Nanobody edits against an HTH merR-type domain-containing protein

The surface that the binder comes to cover is a largely helical patch, with adjoining loop residues, in the C-terminal half of an HTH merR-type domain-containing protein from Pseudomonadota. Every structure and binding outcome here is computed, and none is measured.

Target sequence: MSKTYSISELANEFDLTTRSIRFYEDQELLHPTRRGQTRVYSSKDRVRLKLTIRGKRLGFSLAEIRELFELWDETRSGSKSSCI

Starting nanobody: QVQLQESGGGLVQAGGSLRLSCAASERTSSIGIMGWFRQGPGKEREFAAAIRLSGGETYYADSVKGRFTISRDNDKNTVYLQMNSLKPDDTAVYYCAATSISGWWFADIEEAYDYWGQGTQVTVSS

A model of the two together, with the target as the first chain:
């Protein structure tokens, strides 16, 4: 298990509110785990947040970004050839 | 299994130039993007440059844009990093990396790269 992040650390890094990060979790773009009542974000979550912001700046919808993440997950598991 | 071998590292004075090469163990159509990451003393590894092998599109970190040029040979077996106007801050171990993902979206995402070279040291003296 590599480095983990708090919601505040991610908000500061990406110049976002914690509300925005919770919204992205609600949209299934991020999948934090819990340590007690505190959300713990993985390095994969940090990468997903970075890519979410990038996709929005390029005009992609959150649904389109989610589809990209689903394809990436399938590629990493070896179920499909990557074309993303 | 793709194996990557870097070469061309060394010691160079500030303002100088150096060219790194990265050879893949064999030509493979499964590689979509090749790139360079670097790790300076006491720093996390960071993206420097990448190239999509099918179309030749290039991607650069802001810190190297305009000074570094990534390129590929015609058979896509070797990529090069031409480093000009080198600064002491460019001192790092430079790693070649490759991914089967061909989307530019992932070009600078370290976690997307499956194959890594051993690294080559670049030292820029003042």
């Amino acid at each position: 298990m590599s480095k983990t992040y708090s919601i505040s650390e991610l908000a500061n890094e990406f110049d976002l509110t914690t509300r925005s990060i919770r919204f992205y979790e609600d949209q299934e773009l991020l999948h934090p785990t819990r340590r007690g009542q505190t959300r713990v974000y993985s390095s994969k979550d940090r990468v997903r947040l970075k890519l979410t912001i990038r996709g929005k700046r390029l005009g992609f919808s959150l649904a389109e970004i989610r589809e990209l993440f689903e394809l990436w997950d399938e590629t990493r598991s070896g179920s499909k050839s990557s074309c993303i | 299994q793709v194996q990557l071998q870097e070469s061309g590292g060394g010691l160079v004075q500030a303002g100088g130039s150096l060219r790194l090469s990265c050879a893949a163990s064999e030509r493979t159509s499964s590689i979509g993007i090749m790139g360079w990451f670097r790790q300076g003393p006491g720093k996390e590894r960071e993206f420097a440059a990448a190239i999509r092998l099918s179309g030749g599109e290039t991607y650069y970190a802001d810190s190297v844009k305009g000074r570094f040029t990534i390129s590929r040979d015609n058979d896509k077996n070797t990529v090069y990093l031409q480093m000009n106007s080198l600064k002491p801050d460019d001192t790092a171990v430079y790693y070649c990396a490759a991914t089967s993902i061909s989307g530019w979206w992932f070009a600078d995402i370290e976690e997307a790269y499956d194959y890594w070279g051993q690294g080559t040291q670049v030292t820029v003296s003042s």

Numbering is sequential along each chain and follows no antibody scheme. Edits are always to the binder, and the residues it touches belong to the target. Each mutant is made from and compared with the best design so far, called the template. The first template is the starting nanobody, which has no reliable modelled placement on the target.

Mutant 1. The edits are p.Ile101Leu, p.Ser102Gly and p.Asp108Pro, all in CDR3, where no contacts can yet be assigned. Introducing them lowers the binder's predicted affinity. The placement stays uncertain, so contacts cannot explain the drop, and the template stands.

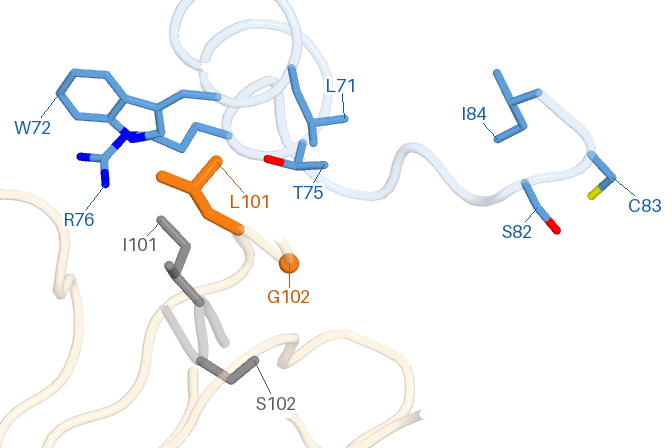
The p.Ile101Leu and p.Ser102Gly sites near target Leu71, Trp72 and Thr75, with old side chains in gray, new ones in orange and target residues in blue. Here and below, any dashes link polar atoms that lie close in one sampled model; the text goes by what most predictions agree on, which may be fewer bonds.

Mutant 2. The CDR3 edits p.Phe106Val, p.Ala112Leu and p.Asp114Ser also replace residues with no assignable contacts. This variant is predicted to leave the binder far better able to bind. A definite pose appears, with Val106 against Leu51, Leu112 against Trp72 and Ser114 grazing Thr75. The aliphatic side chains plausibly suit this hydrophobic surface, though no edit can be credited alone. All three enter the template.

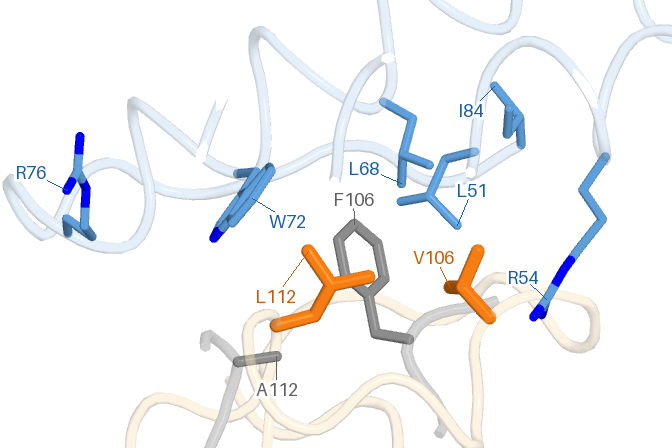
The p.Phe106Val and p.Ala112Leu sites with target Leu51, Arg54, Leu68 and Trp72.

Mutant 3. Consider p.Thr99Leu, p.Trp104Ala and p.Ile109Phe. Thr99 has no lasting contact, Trp104 rests on Leu58, and Ile109 on Leu51. The combination hurts predicted binding. Phe109 reaches Lys50, Leu51 and Arg54, and Leu112 picks up Leu51, but neither Leu99 nor Ala104 holds a contact. Binder Ile101 also loses Leu71, and Trp105 loses Ile84. The lost packing may outweigh the gains, and the template is kept.

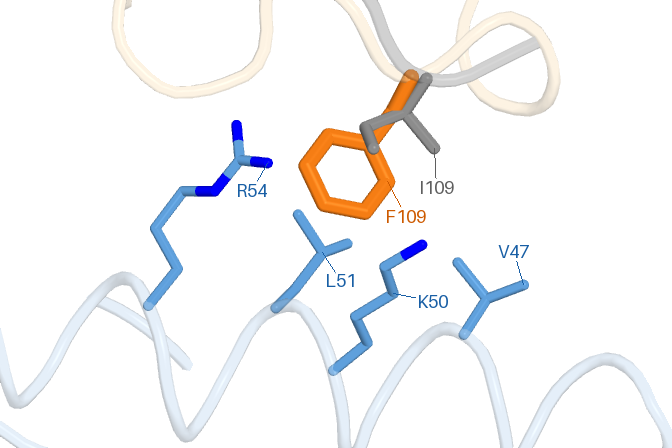
The p.Ile109Phe site with target Val47, Lys50, Leu51 and Arg54.

Mutant 4. The edits are p.Ser100Gly, p.Ile101Val and p.Leu112Gln. Ser100 makes a backbone hydrogen bond to Ser81, Ile101 lies against Leu68, Leu71 and Trp72, and Leu112 also meets Trp72. Introducing the set sharply lowers predicted affinity, and no reliable pose remains. Shortening one hydrophobic side chain and making another polar probably weakens the packing around Trp72, while glycine may loosen the loop. The edits are dropped.

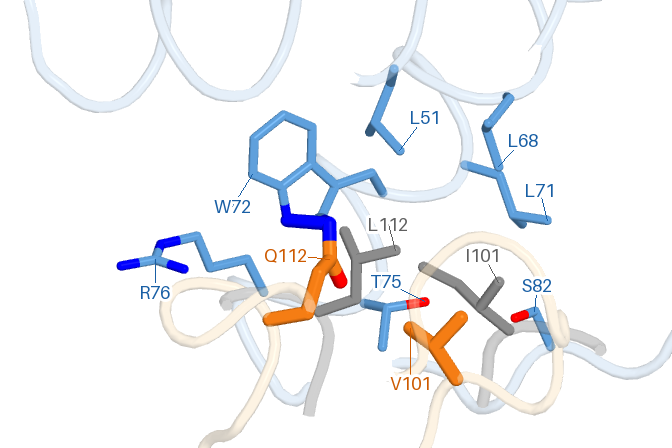
The p.Ile101Val and p.Leu112Gln sites with target Leu68, Leu71 and Trp72.

Mutant 5. This combines p.Gly103Phe, p.Asp108Lys and p.Leu112Tyr. Gly103 only brushes Ile84, Asp108 forms a salt bridge with Arg54, and Leu112 sits on Trp72. The variant is expected to be far less able to bind, and its placement becomes uncertain. Lysine would bring a positive charge toward Arg54, and the new rings may crowd the interface, but these effects cannot be separated. The template stays.

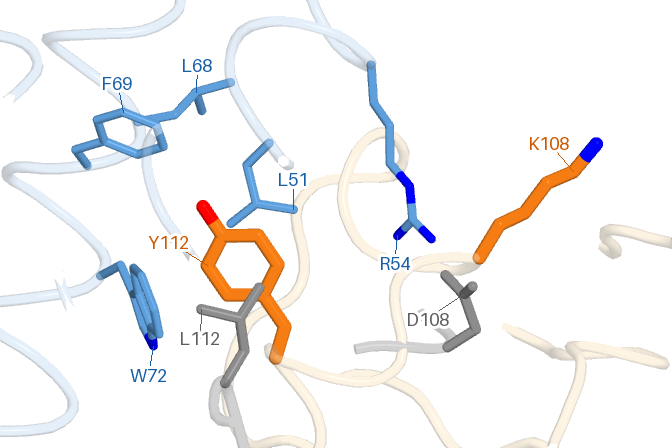
The p.Leu112Tyr and p.Asp108Lys sites with target Leu51, Arg54 and Trp72.

Mutant 6. Consider p.Ile101Lys, p.Trp105Asp and p.Glu111Trp. Ile101 contacts Leu68, Leu71 and Trp72. Trp105 nestles among Leu51, Arg54, Gly55, Leu58, Phe60, Leu68 and Ile84, with a backbone hydrogen bond to Arg54. Glu111 touches Val47 and has a backbone hydrogen bond to Trp72. The edits badly hurt predicted binding and leave no dependable pose. A likely cause is the cost of burying charges at 101 and 105, where hydrophobic side chains have been. None is kept.

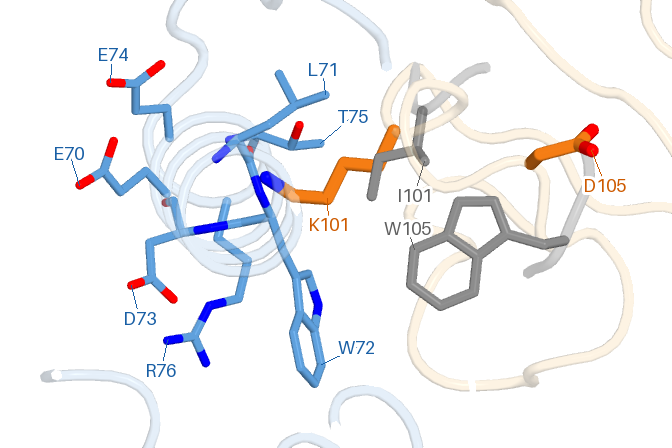
The p.Trp105Asp and p.Ile101Lys variant laid onto the template's pose, near target Leu71, Trp72 and Thr75.

Mutant 7. The sole edit is p.Gly103Asn, at the glycine that brushes Ile84. Introducing it raises predicted affinity. Asn103 settles against Leu68, while binder Trp105 gives up Ile84. A modest side chain seems to fill space that glycine leaves empty, and it may also restrain the loop. Asn103 joins the template.

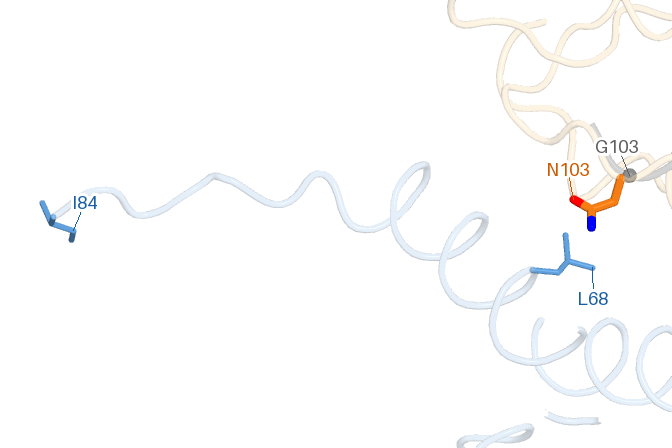
The p.Gly103Asn site with target Leu68 and Ile84.

Mutant 8. The edits are p.Asp108Phe, p.Ile109Lys and p.Ser114Gln. Asp108 pairs with Arg54, Ile109 leans on Leu51, and Ser114 skims Thr75. This variant is predicted to bind far less well, with no settled placement. Removing an acid and adding a base beside target Lys50 and Arg54 is probably unfavorable, although the group cannot show which edit matters most. The template is unchanged.

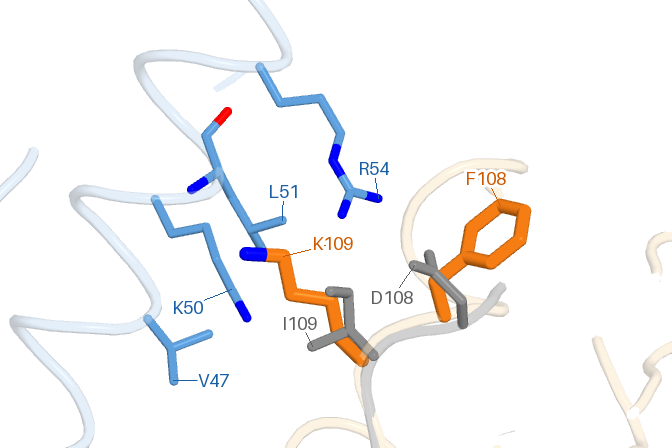
The p.Ile109Lys and p.Asp108Phe variant laid onto the template's pose, with target Lys50, Leu51 and Arg54.

Mutant 9. Take p.Asp108Phe alone, again replacing the salt-bridge partner of Arg54. It greatly hurts predicted binding, and the pose is lost. This edit is thus enough to undo the modelled interface without the others of mutant 8. The charge pair likely helps anchor the loop, a job that a neutral ring cannot take over. Asp108 stays.

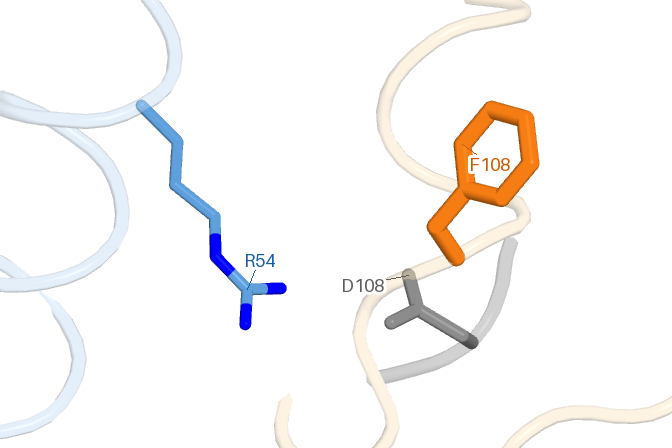
The p.Asp108Phe site with target Arg54.

Mutant 10. This joins p.Thr28Ser in CDR1 with p.Thr99Leu and p.Ser100Glu. Neither threonine holds a target contact, and in the current template Ser100 just grazes Thr75. Introducing the edits raises predicted affinity. Glu100 lies against Thr75 and hydrogen-bonds to the backbone of Arg76, while Ser28 and Leu99 make no lasting contact. Binder Leu112 gains Leu51 and a backbone hydrogen bond to Ser77, Ser114 gains Arg76, and Glu111 loses its bond to Trp72. Glutamate's longer reach is a plausible cause, but it is not tested alone. All three enter the template.

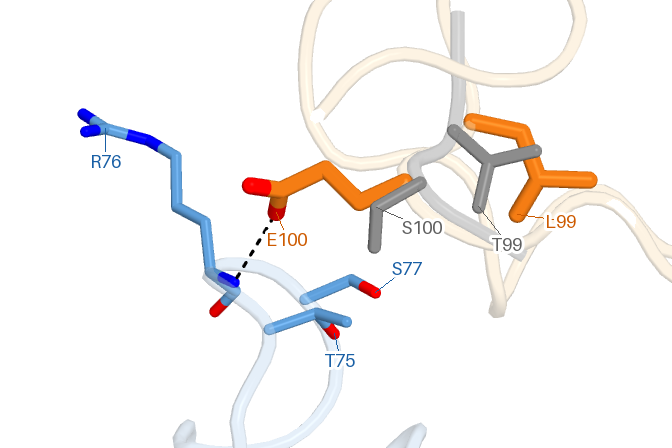
The p.Ser100Glu and p.Thr99Leu sites with target Thr75, Arg76 and Ser77.

Mutant 11. The edits are p.Leu112Ile, p.Tyr113Arg and p.Ser114Arg. Leu112 spans Leu51 and Trp72 and bonds through the backbone to Ser77, which Tyr113 lightly touches. Ser114 rests on Arg76 and hydrogen-bonds to Ser77, including its backbone. The variant is expected to be much less able to bind, and it cannot be placed reliably. Arginines near Arg76 may bring repulsion and displace the close serine contacts, and isoleucine's branching may fit differently. The template stands.

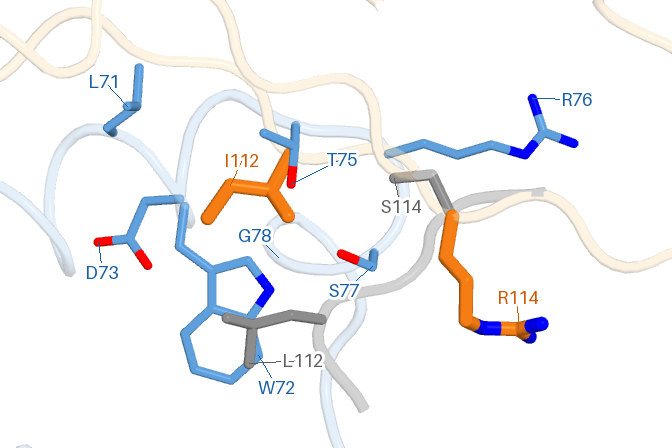
The p.Ser114Arg and p.Leu112Ile variant laid onto the template's pose, with target Trp72, Arg76 and Ser77.

Mutant 12. Take p.Ile101Tyr, where the isoleucine now touches Leu68, Trp72 and Thr75. It hurts predicted binding severely. Tyr101 keeps Leu68 and reaches Leu71, but leaves Trp72 and Thr75. Binder Glu100 and Leu112 lose their hydrogen bonds to Arg76 and Ser77, respectively, and Asn103 comes off Leu68. The larger ring appears to shift the loop out of its fit. Ile101 stays.

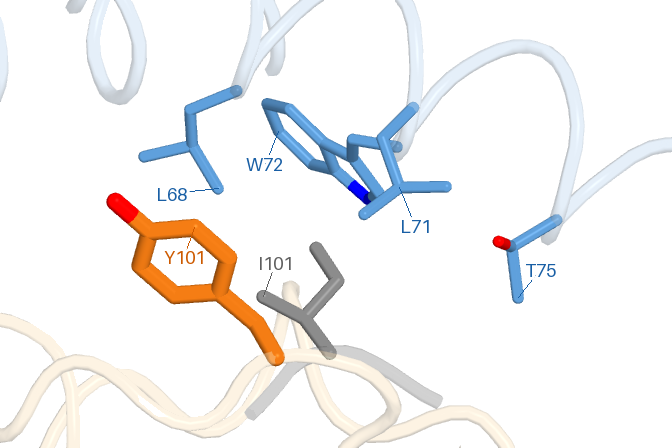
The p.Ile101Tyr site with target Leu68, Leu71, Trp72 and Thr75.

Mutant 13. This combines p.Glu100Arg, p.Asn103Pro and p.Leu112Phe. Glu100 engages Thr75 and the Arg76 backbone, Asn103 meets Leu68, and Leu112 contacts Leu51, Trp72 and Ser77. Introducing the set greatly lowers predicted affinity. Arg100 keeps Thr75, Pro103 keeps Leu68, Phe112 covers Leu51, Leu68 and Trp72, and Glu111 regains its bond to Trp72. However, the hydrogen bonds from 100 and 112 disappear, Ser114 loses Arg76 and the Ser77 backbone, and Ile101 loses Trp72. The extra aromatic packing apparently cannot make up for these losses, and the edits are dropped.

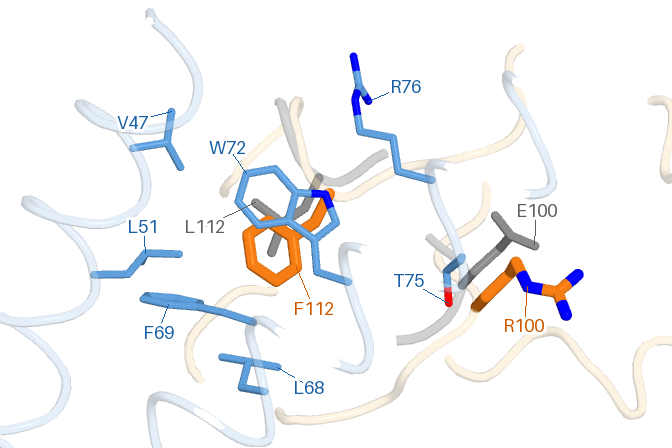
The p.Leu112Phe and p.Glu100Arg sites with target Leu51, Leu68, Trp72, Thr75 and Arg76.

Mutant 14. The edit is p.Ala107Val, at a CDR3 residue with no lasting target contact. This variant is predicted to be far less able to bind, and no reliable pose survives. Contacts do not explain this, though a branched side chain might disturb the loop's own shape. Ala107 stays.

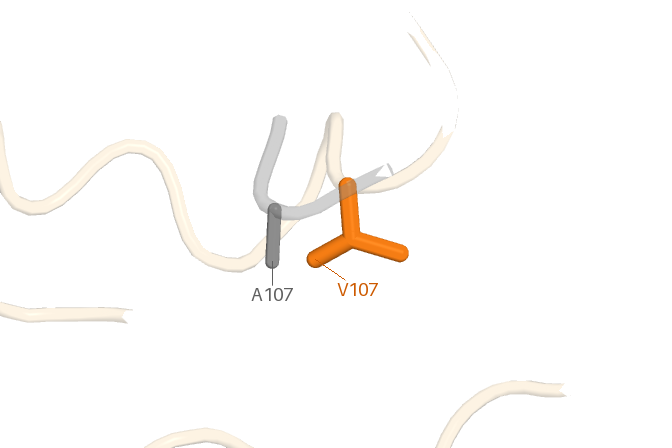
The p.Ala107Val site, with no target residue close enough to draw.

Mutant 15. Consider p.Asn103Phe, p.Ile109Trp and p.Tyr113Asp. Asn103 lies on Leu68, Ile109 on Leu51 and Arg54, and Tyr113 skims Ser77. Together the edits strongly hurt predicted binding and leave the placement uncertain. Rings at 103 and 109 may be too bulky, which would fit mutants 5 and 3, but neither is tested alone. The template is kept.

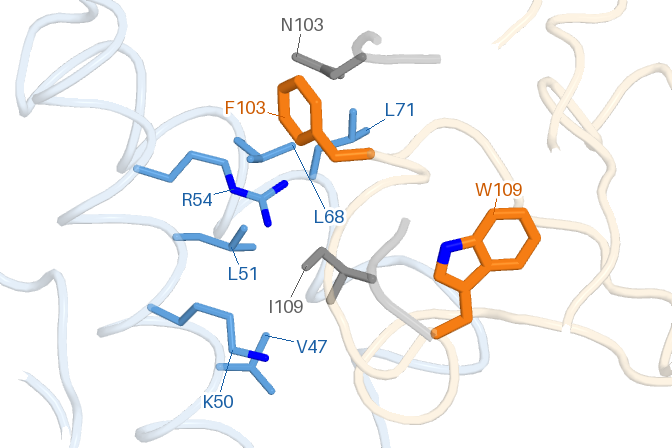
The p.Asn103Phe and p.Ile109Trp variant laid onto the template's pose, with target Leu51, Arg54 and Leu68.

Mutant 16. The edit is p.Glu57Ser, at a CDR2 residue with no lasting target contact. Introducing it keeps predicted affinity about the same. Ser57 makes no steady contact either, which probably explains the indifference. The template is retained.

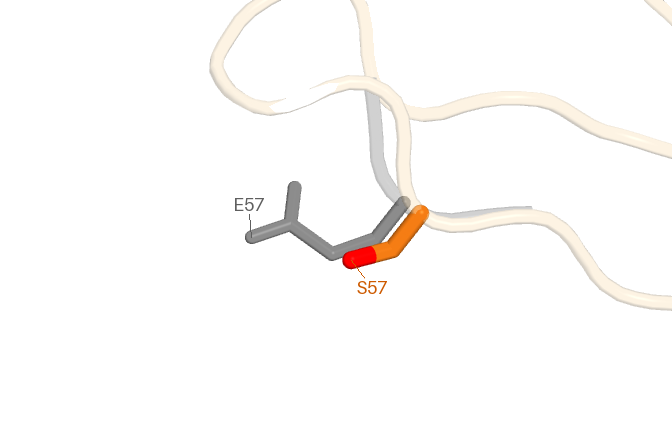
The p.Glu57Ser site, with no target residue close enough to draw.

The best design overall is mutant 10, which carries p.Thr28Ser, p.Thr99Leu, p.Ser100Glu, p.Gly103Asn, p.Phe106Val, p.Ala112Leu and p.Asp114Ser. It is predicted to bind far better than the starting nanobody, through a confidently modelled interface made by CDR3.

Final sequence: QVQLQESGGGLVQAGGSLRLSCAASERSSSIGIMGWFRQGPGKEREFAAAIRLSGGETYYADSVKGRFTISRDNDKNTVYLQMNSLKPDDTAVYYCAALEISNWWVADIEELYSYWGQGTQVTVSS

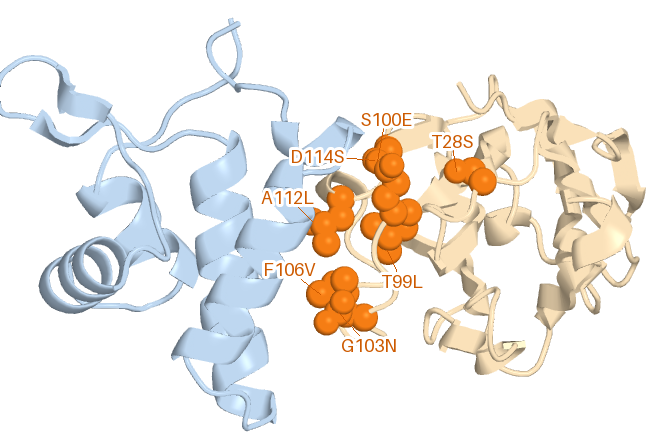
The whole final complex, with the target in pale blue, the binder in pale orange and side chains that differ from the start as orange spheres.

The predictions favor a closely fitted hydrophobic center on the target's helices. Binder Trp105 supplies a broad ring among Leu51, Gly55, Leu58, Phe60 and Leu68, and Trp104 covers Leu58. Around them sit aliphatic side chains: Ile101 at Leu68 and Trp72, Val106 and Ile109 at Leu51, and Leu112 across Leu51 and Trp72. Position 103 does better with asparagine than glycine against Leu68, and Glu111 reaches Val47.

At the edges, the predictions favor an acid at binder 108 to pair with Arg54, glutamate at 100 to reach the Arg76 backbone, and a small hydroxyl side chain at 114 for Ser77, with Tyr115 resting on Arg76. The clearest things to avoid, each tested alone, are phenylalanine in place of Asp108, tyrosine at 101 and valine at 107, even though Ala107 holds no target contact. Grouped edits also argue, less directly, against charges in the hydrophobic center, bases near Arg54 or Arg76, trimming Trp104, and aromatic rings at 103, 109 or 112.